Side-chain changes in a minibinder against the E6 protein of human papillomavirus 40

An arginine on one helix of the target, protein E6 from human papillomavirus 40, meets the starting binder in two ways: it pairs with glutamates and also lies against a phenylalanine ring. The binder is a 64-residue miniprotein with three helices. All structures and outcomes here are computed, so statements about binding describe the predicted quality of an interface and rest on no experiment.

Target sequence: MSARCGSQARTLYELCDQCNITLPTLQIDCVFCKTVLKTAEVLAFAFRELYVVWRDDFPHAACPRCLDLHGKVNQYRNFRYAAYAPTVEEETGLTILQVRIRCCKCHKPLSPVEKTNHIVKKTQFFKLKDSWTGYCLHCWKKCMEKGQRSETLC

Starting binder: QSEEFFDPEEFEKERLEFAMDIFARRNGISISEITPEEIEKLKQKIKNPDYFEEIFKELREERQ

Predicted structure:
Amino acid sequence: MSARCGSQARTLYELCDQCNITLPTLQIDCVFCKTVLKTAEVLAFAFRELYVVWRDDFPHAACPRCLDLHGKVNQYRNFRYAAYAPTVEEETGLTILQVRIRCCKCHKPLSPVEKTNHIVKKTQFFKLKDSWTGYCLHCWKKCMEKGQRSETLC
Amino acid sequence: QSEEFFDPEEFEKERLEFAMDIFARRNGISISEITPEEIEKLKQKIKNPDYFEEIFKELREERQ
Repeated sequence: MSARCGSQARTLYELCDQCNITLPTLQIDCVFCKTVLKTAEVLAFAFRELYVVWRDDFPHAACPRCLDLHGKVNQYRNFRYAAYAPTVEEETGLTILQVRIRCCKCHKPLSPVEKTNHIVKKTQFFKLKDSWTGYCLHCWKKCMEKGQRSETLC
Repeated sequence: QSEEFFDPEEFEKERLEFAMDIFARRNGISISEITPEEIEKLKQKIKNPDYFEEIFKELREERQ
């Protein structure tokens, strides 16, 4: 990515729009490990609704490996307790579909279907610091493939 | 419900705090006792994801 085009864009969508490029053609590195993101990783970063990180007037994203590591750091440092949807609704004063819930592994926002999956499968959500989190379907399937059991964080 | 986007900059701060916590625990000191020189060394170490993977491997072994 050429320096200074799209300066102060907050999302990859805004950056691409301001620089007259498309997401598949964007070349951007990880702010943490400095590897250049593959096209699929750029798309995944954008779909997870994450902000561009600006350093010395250069835009950066985050690769999936470093995002996964953040999930582990967050779980280690900030886990408080787990609860089923009725408790989450009681504590927040919102319906489960209204509560903003991100995946504890990949950080994407859970869709209504993904929130409902927790209810149908009778799995808990996790309070990490001040935020409620759960599993998106993709990370749920990966957790099950590793033989992880039960309602605890894997 | 106001914020639509997650900010990786907060993730960056959490990574350093985690590294400082692990360092302090392993050296038997509080986080406030970590010198600025050691903090700068930690800032360089956390740029490498292998550092974190090693830490989490060790933490899993401690739980066994």

The binder's N-terminal loop runs along target E49, L50, Y51 and R102. Its first helix passes target F32, H70 and R77, and its third covers target R65, L69, K72, V73 and Y76. Each step alters the parent sequence, meaning the best design so far, and changed positions always belong to the binder.

(1) The first change is E to K at position 4, a loop residue with backbone hydrogen bonds to target R100 and R102. The variant ranks about the same as the parent sequence and is not kept. The lysine loses those bonds and sits near the like charge of target K129, but binder Q1 and E3 take up the two arginines, which may compensate.

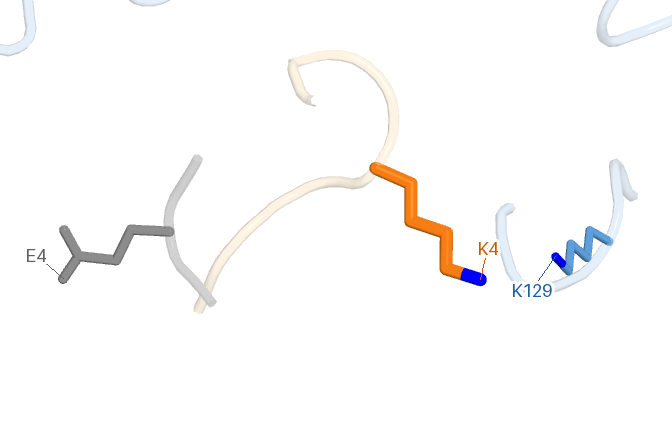
E to K at position 4 near target K129, with the old binder laid onto the new pose, the old side chain gray, the new orange and target residues blue. Each close-up shows one of several predicted models, with close polar atoms joined by dashes; a bond that most other predictions lack is treated as absent in the text.

(2) E to A at position 4 is paired with F to L at position 6, where the phenylalanine rests against target L50, R102 and H107 and shares backbone hydrogen bonds with target E49 and Y51. Predicted affinity is essentially unchanged, and the parent sequence stays. Binder A4 now touches target Y51 and binder L6 reaches target H70, suggesting that the loop has alternative placements of similar quality.

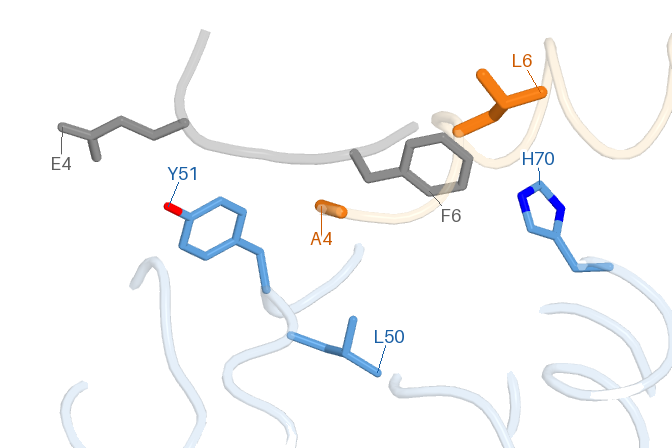
The changes at positions 4 and 6, overlaid on the new pose, with target L50, Y51 and H70.

(3) P to E at position 49 replaces a proline that contacts target C33 and R65 from the beginning of the third helix. The design ranks far worse and is discarded. The glutamate forms a salt bridge with target R65 and touches target C66, but leaves C33. The new charge pair may be a poor substitute for the rigid ring that shapes this end of the helix.

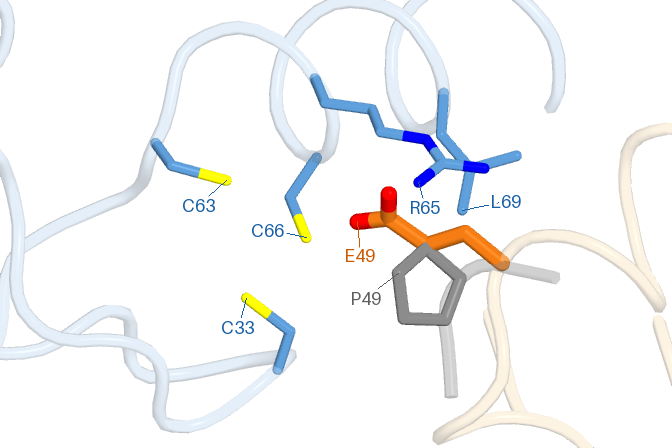
P to E at position 49 among target C33, C63, R65, C66 and L69.

(4) D to N at position 7 removes the charge from a loop residue lying against target Y51. This design ranks better and becomes the parent sequence. The asparagine keeps the same contact, while binder E4 gains a salt bridge to target R100 and binder E9 meets target V53. A neutral amide plausibly eases repulsion within this acidic stretch of the binder and lets its neighbours settle.

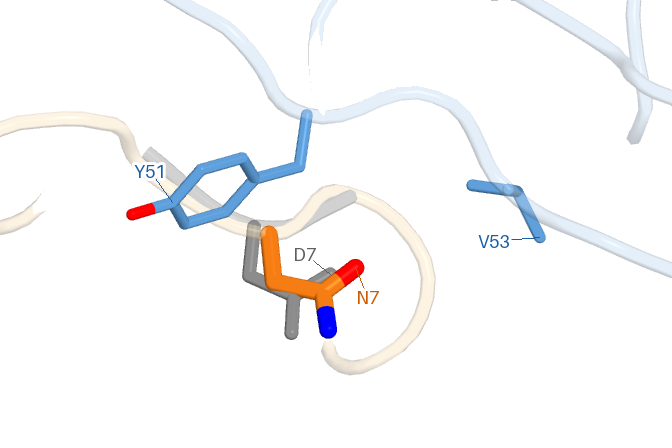
D to N at position 7 beside target Y51 and V53.

(5) In the third helix, F to I at position 56 exchanges a ring that covers target K72 and V73 for a smaller, branched side chain. Predicted affinity is far lower, so the phenylalanine stays. The variant cannot be placed reliably on the target, and its contacts are unknown. Isoleucine may lack the reach and flat surface needed here, or may support the binder's helix less well.

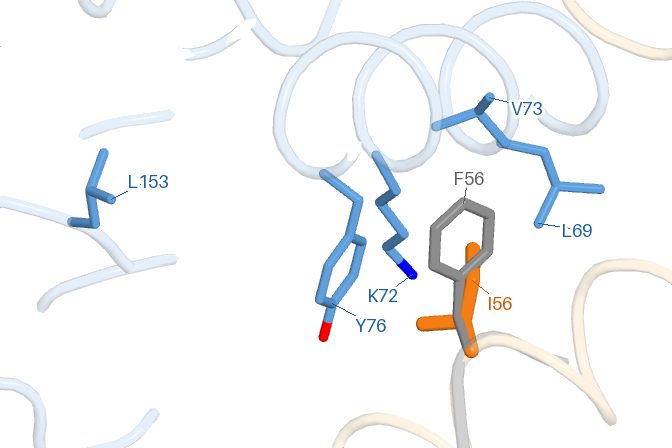
F to I at position 56 with target L69, K72, V73, Y76 and L153.

(6) F to L at position 6 returns, now with E to Q at position 38. The phenylalanine contacts target E49, L50, Y51 and R102, whereas the glutamate has no stable partner on the target. The result is level with the parent sequence, and neither change is retained. The pose shifts and the leucine settles among target F32, F45, L67 and H70, while position 38 stays uninvolved. This largely hydrophobic site may repay what the loop gives up at target R100 and R102.

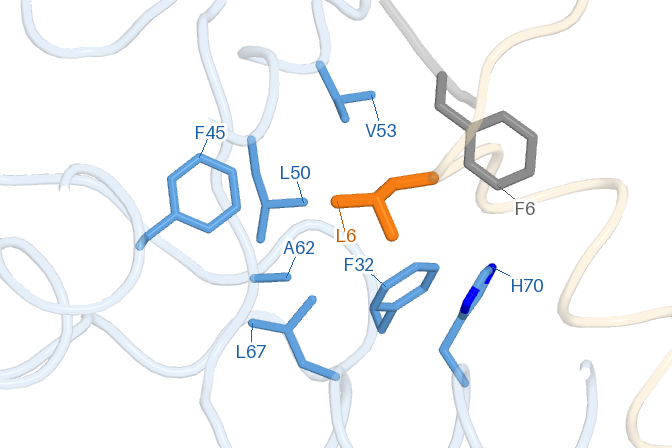
F to L at position 6, overlaid on the new pose, with target residues including F32, F45, L67 and H70.

(7) This step combines E to Q at position 3 with E to Y at position 4. Binder E3 only grazes target Y51, while binder E4 pairs with target R100, has a backbone hydrogen bond to R102 and lies near the like-charged E49. The variant is predicted to bind more weakly and is dropped. The glutamine just reaches target R100, and the tyrosine keeps the backbone bond and leans on target R102. The lost salt bridge may contribute, although step 6 loses it without penalty.

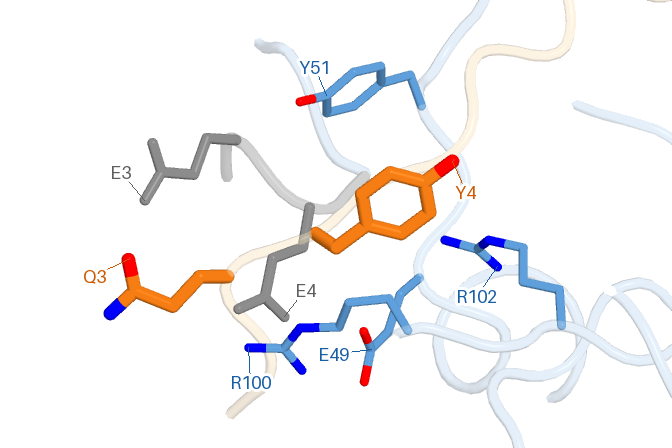
The changes at positions 3 and 4 with target E49, Y51, R100 and R102.

(8) F to Q at position 18 accompanies P to E at position 49. The phenylalanine lies across target V73, Y76 and R77, and the proline touches target C33, R65 and C66. Together they rank far worse, leaving the parent sequence in place. In a shifted pose, the glutamine hydrogen-bonds to target R77 but leaves V73 and Y76, and the glutamate pairs with target R65. Because the proline change is already costly alone, the glutamine's share is uncertain.

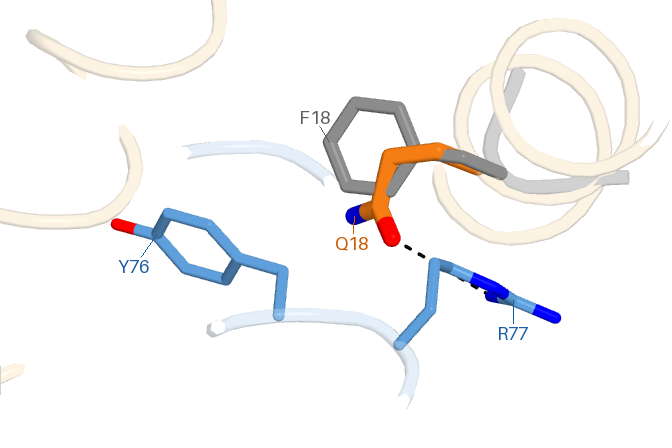
F to Q at position 18, overlaid on the new pose, beside target Y76 and R77.

(9) E to Q at position 17 joins F to Q at position 18, altering both a salt bridge to target R77 and the ring on target V73, Y76 and R77. Predicted affinity falls steeply, and the pair is set aside. The pose moves, with both glutamines against target R77 and binder Q18 also touching target Y76. Amides seem unable to replace the combination of charge and aromatic surface, though the two losses cannot be separated.

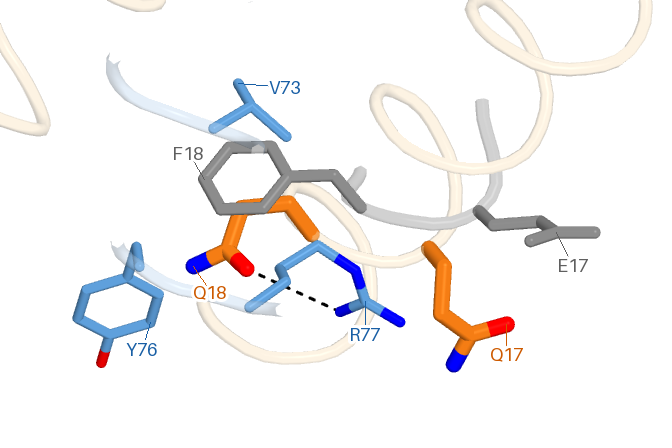
The glutamine changes at positions 17 and 18 with target V73, Y76 and R77.

(10) P to Q at position 8 comes with K to I at position 47. The proline sits among target F45, L50, Y51 and V53, and the lysine brushes target F32 and C33. The ranking hardly moves, so the parent sequence stands. The binder repositions, with the glutamine against target R55 and the isoleucine against target C33. These new contacts may offset the loss of the proline's packing.

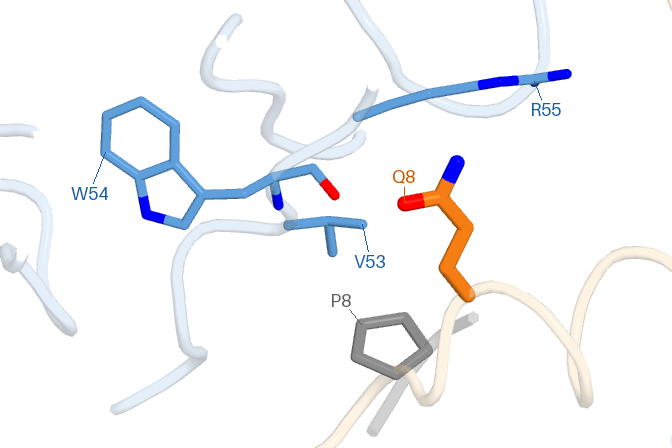
P to Q at position 8, overlaid on the new pose, near target V53, W54 and R55.

(11) E to Q at position 3, the residue that skims target Y51, is now made alone. Predicted affinity is about the same, and the change is not carried forward. The glutamine rests on target R100, while binder E4 trades that arginine for target R10. By comparison, the decline in step 7 probably involves the tyrosine at position 4, either alone or in combination with this glutamine.

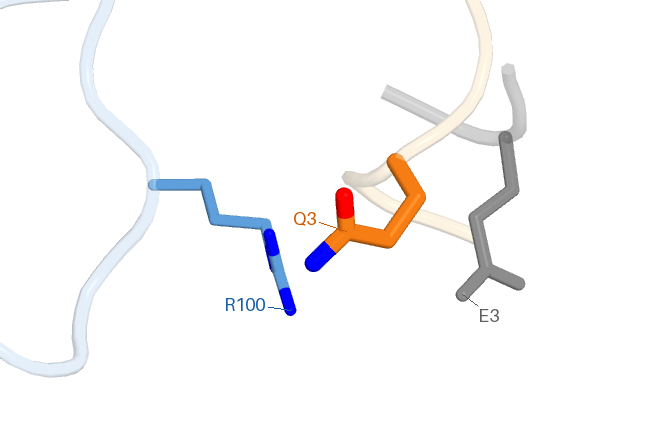
E to Q at position 3, overlaid on the new pose, beside target R100.

(12) F to Y at position 5 is combined with F to L at position 6. Binder F5 touches target T11, Y13, E49, L50 and Y51, and binder F6 lies along target E49 to Y51 and R102. The design is predicted to bind more tightly and becomes the parent sequence. The pose shifts, placing the leucine among target F32, F45, L67 and H70, while the tyrosine meets target L50 and R102 and hydrogen-bonds to H107. The same leucine contacts bring no gain in step 6, so the advantage may come from tyrosine filling the site that binder F6 vacates.

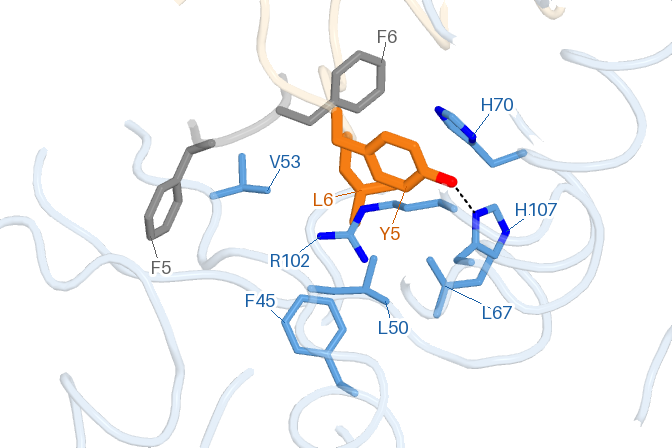
The changes at positions 5 and 6, overlaid on the new pose, with target residues including F45, L50, H70, R102 and H107.

(13) E to Y at position 17 and F to W at position 18 enlarge the acid paired with target R77 and the ring on target V73, Y76 and R77. This variant ranks far worse and is not adopted. The tryptophan keeps the phenylalanine's partners, but the tyrosine scarcely reaches the arginine, and binder E14 loses its bonds to target N78 and K129. The missing charge, the added bulk or both could be responsible.

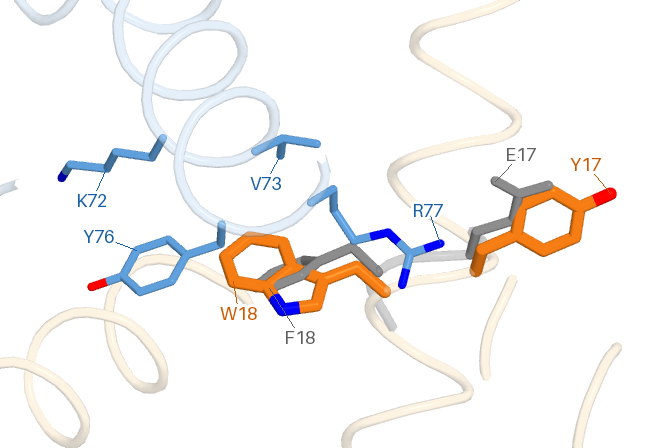
E to Y at position 17 and F to W at position 18 with target K72, V73, Y76 and R77.

(14) E to D at position 17 and E to D at position 53 shorten the acids paired with target R77 and R65, respectively. Predicted affinity is higher, and both changes enter the parent sequence. Each salt bridge survives, and binder D17 also packs against target R77. Shorter side chains may hold the same charge pairs with less loss of flexibility, but neither change is tested alone.

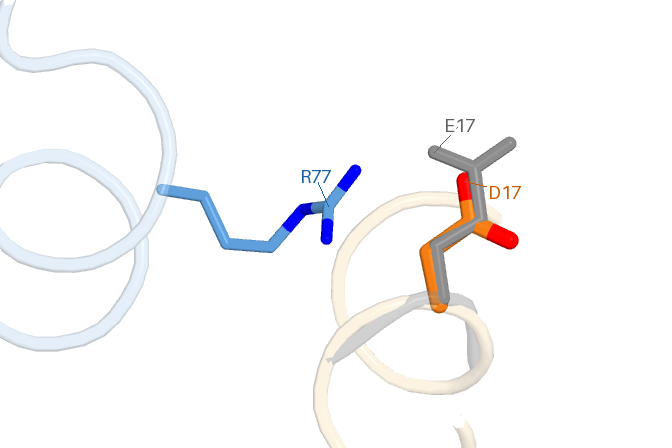
E to D at position 17 beside target R77.

(15) D to E at position 21 lengthens another acid paired with target R77. The design ranks on a par with the parent sequence, which is retained. The glutamate keeps that salt bridge, but binder D17 loses the arginine and binder E10 parts from target K129. A new backbone hydrogen bond between binder Y5 and target H70 may help balance these losses.

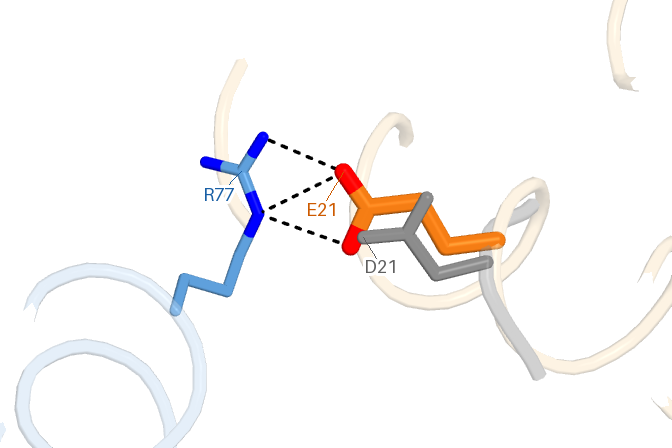
D to E at position 21 beside target R77.

(16) E to Q at position 10 neutralises a partner of target K129, and R to M at position 15 replaces a residue in marginal contact with target L69. The variant is predicted to bind far more weakly and is rejected. The glutamine has no steady contact and the methionine remains marginal, while binder L6 and P8 leave target F32 and binder E4 leaves target R55. Since step 15 loses the K129 pairing without penalty, this wider loosening is the likelier cause, though it cannot be assigned to either change.

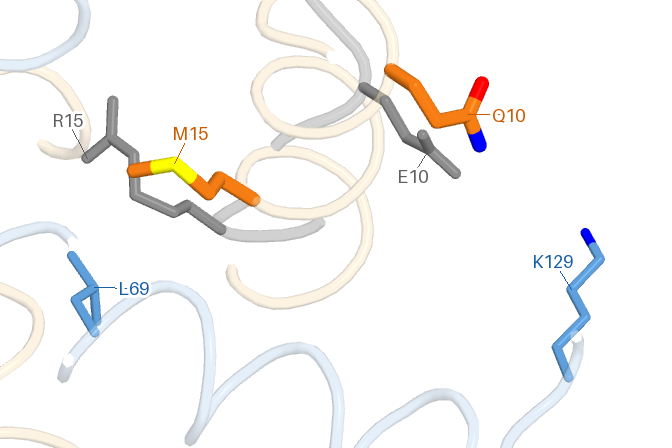
The changes at positions 10 and 15 with target L69 and K129.

The best design is that of step 14, which ranks far better than the start and has a confidently predicted interface. It carries F to Y at position 5, F to L at position 6, D to N at position 7, and E to D at positions 17 and 53.

Final binder: QSEEYLNPEEFEKERLDFAMDIFARRNGISISEITPEEIEKLKQKIKNPDYFDEIFKELREERQ

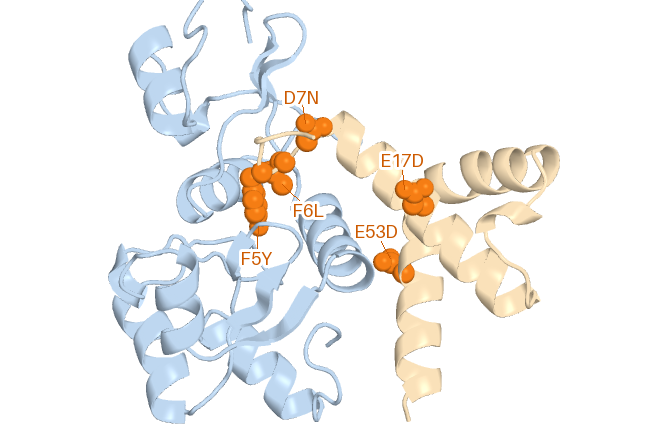
The final complex, with the target pale blue, the binder pale orange and side chains that differ from the start as orange spheres.

For this target, the predictions favor hydrophobic contacts bordered by acids. In the binder's loop, they favor a tyrosine at position 5 beside target H107 together with a leucine at position 6 among target F32, F45, L67 and H70, followed by a neutral asparagine. In the helices, they favor phenylalanines at positions 18 and 56 against the target helix bearing K72 to R77, proline at position 49, and the pair of aspartates at positions 17 and 53 facing target R77 and R65. Position 21 accepts either acid.

The single changes to avoid are glutamate at position 49 and isoleucine at position 56. The predictions also disfavor paired amides or larger aromatics at positions 17 and 18, glutamine at 3 with tyrosine at 4, and glutamine at 10 with methionine at 15. The loop can often rearrange at little predicted cost, whereas the helical contacts appear to need a closer match of shape and charge.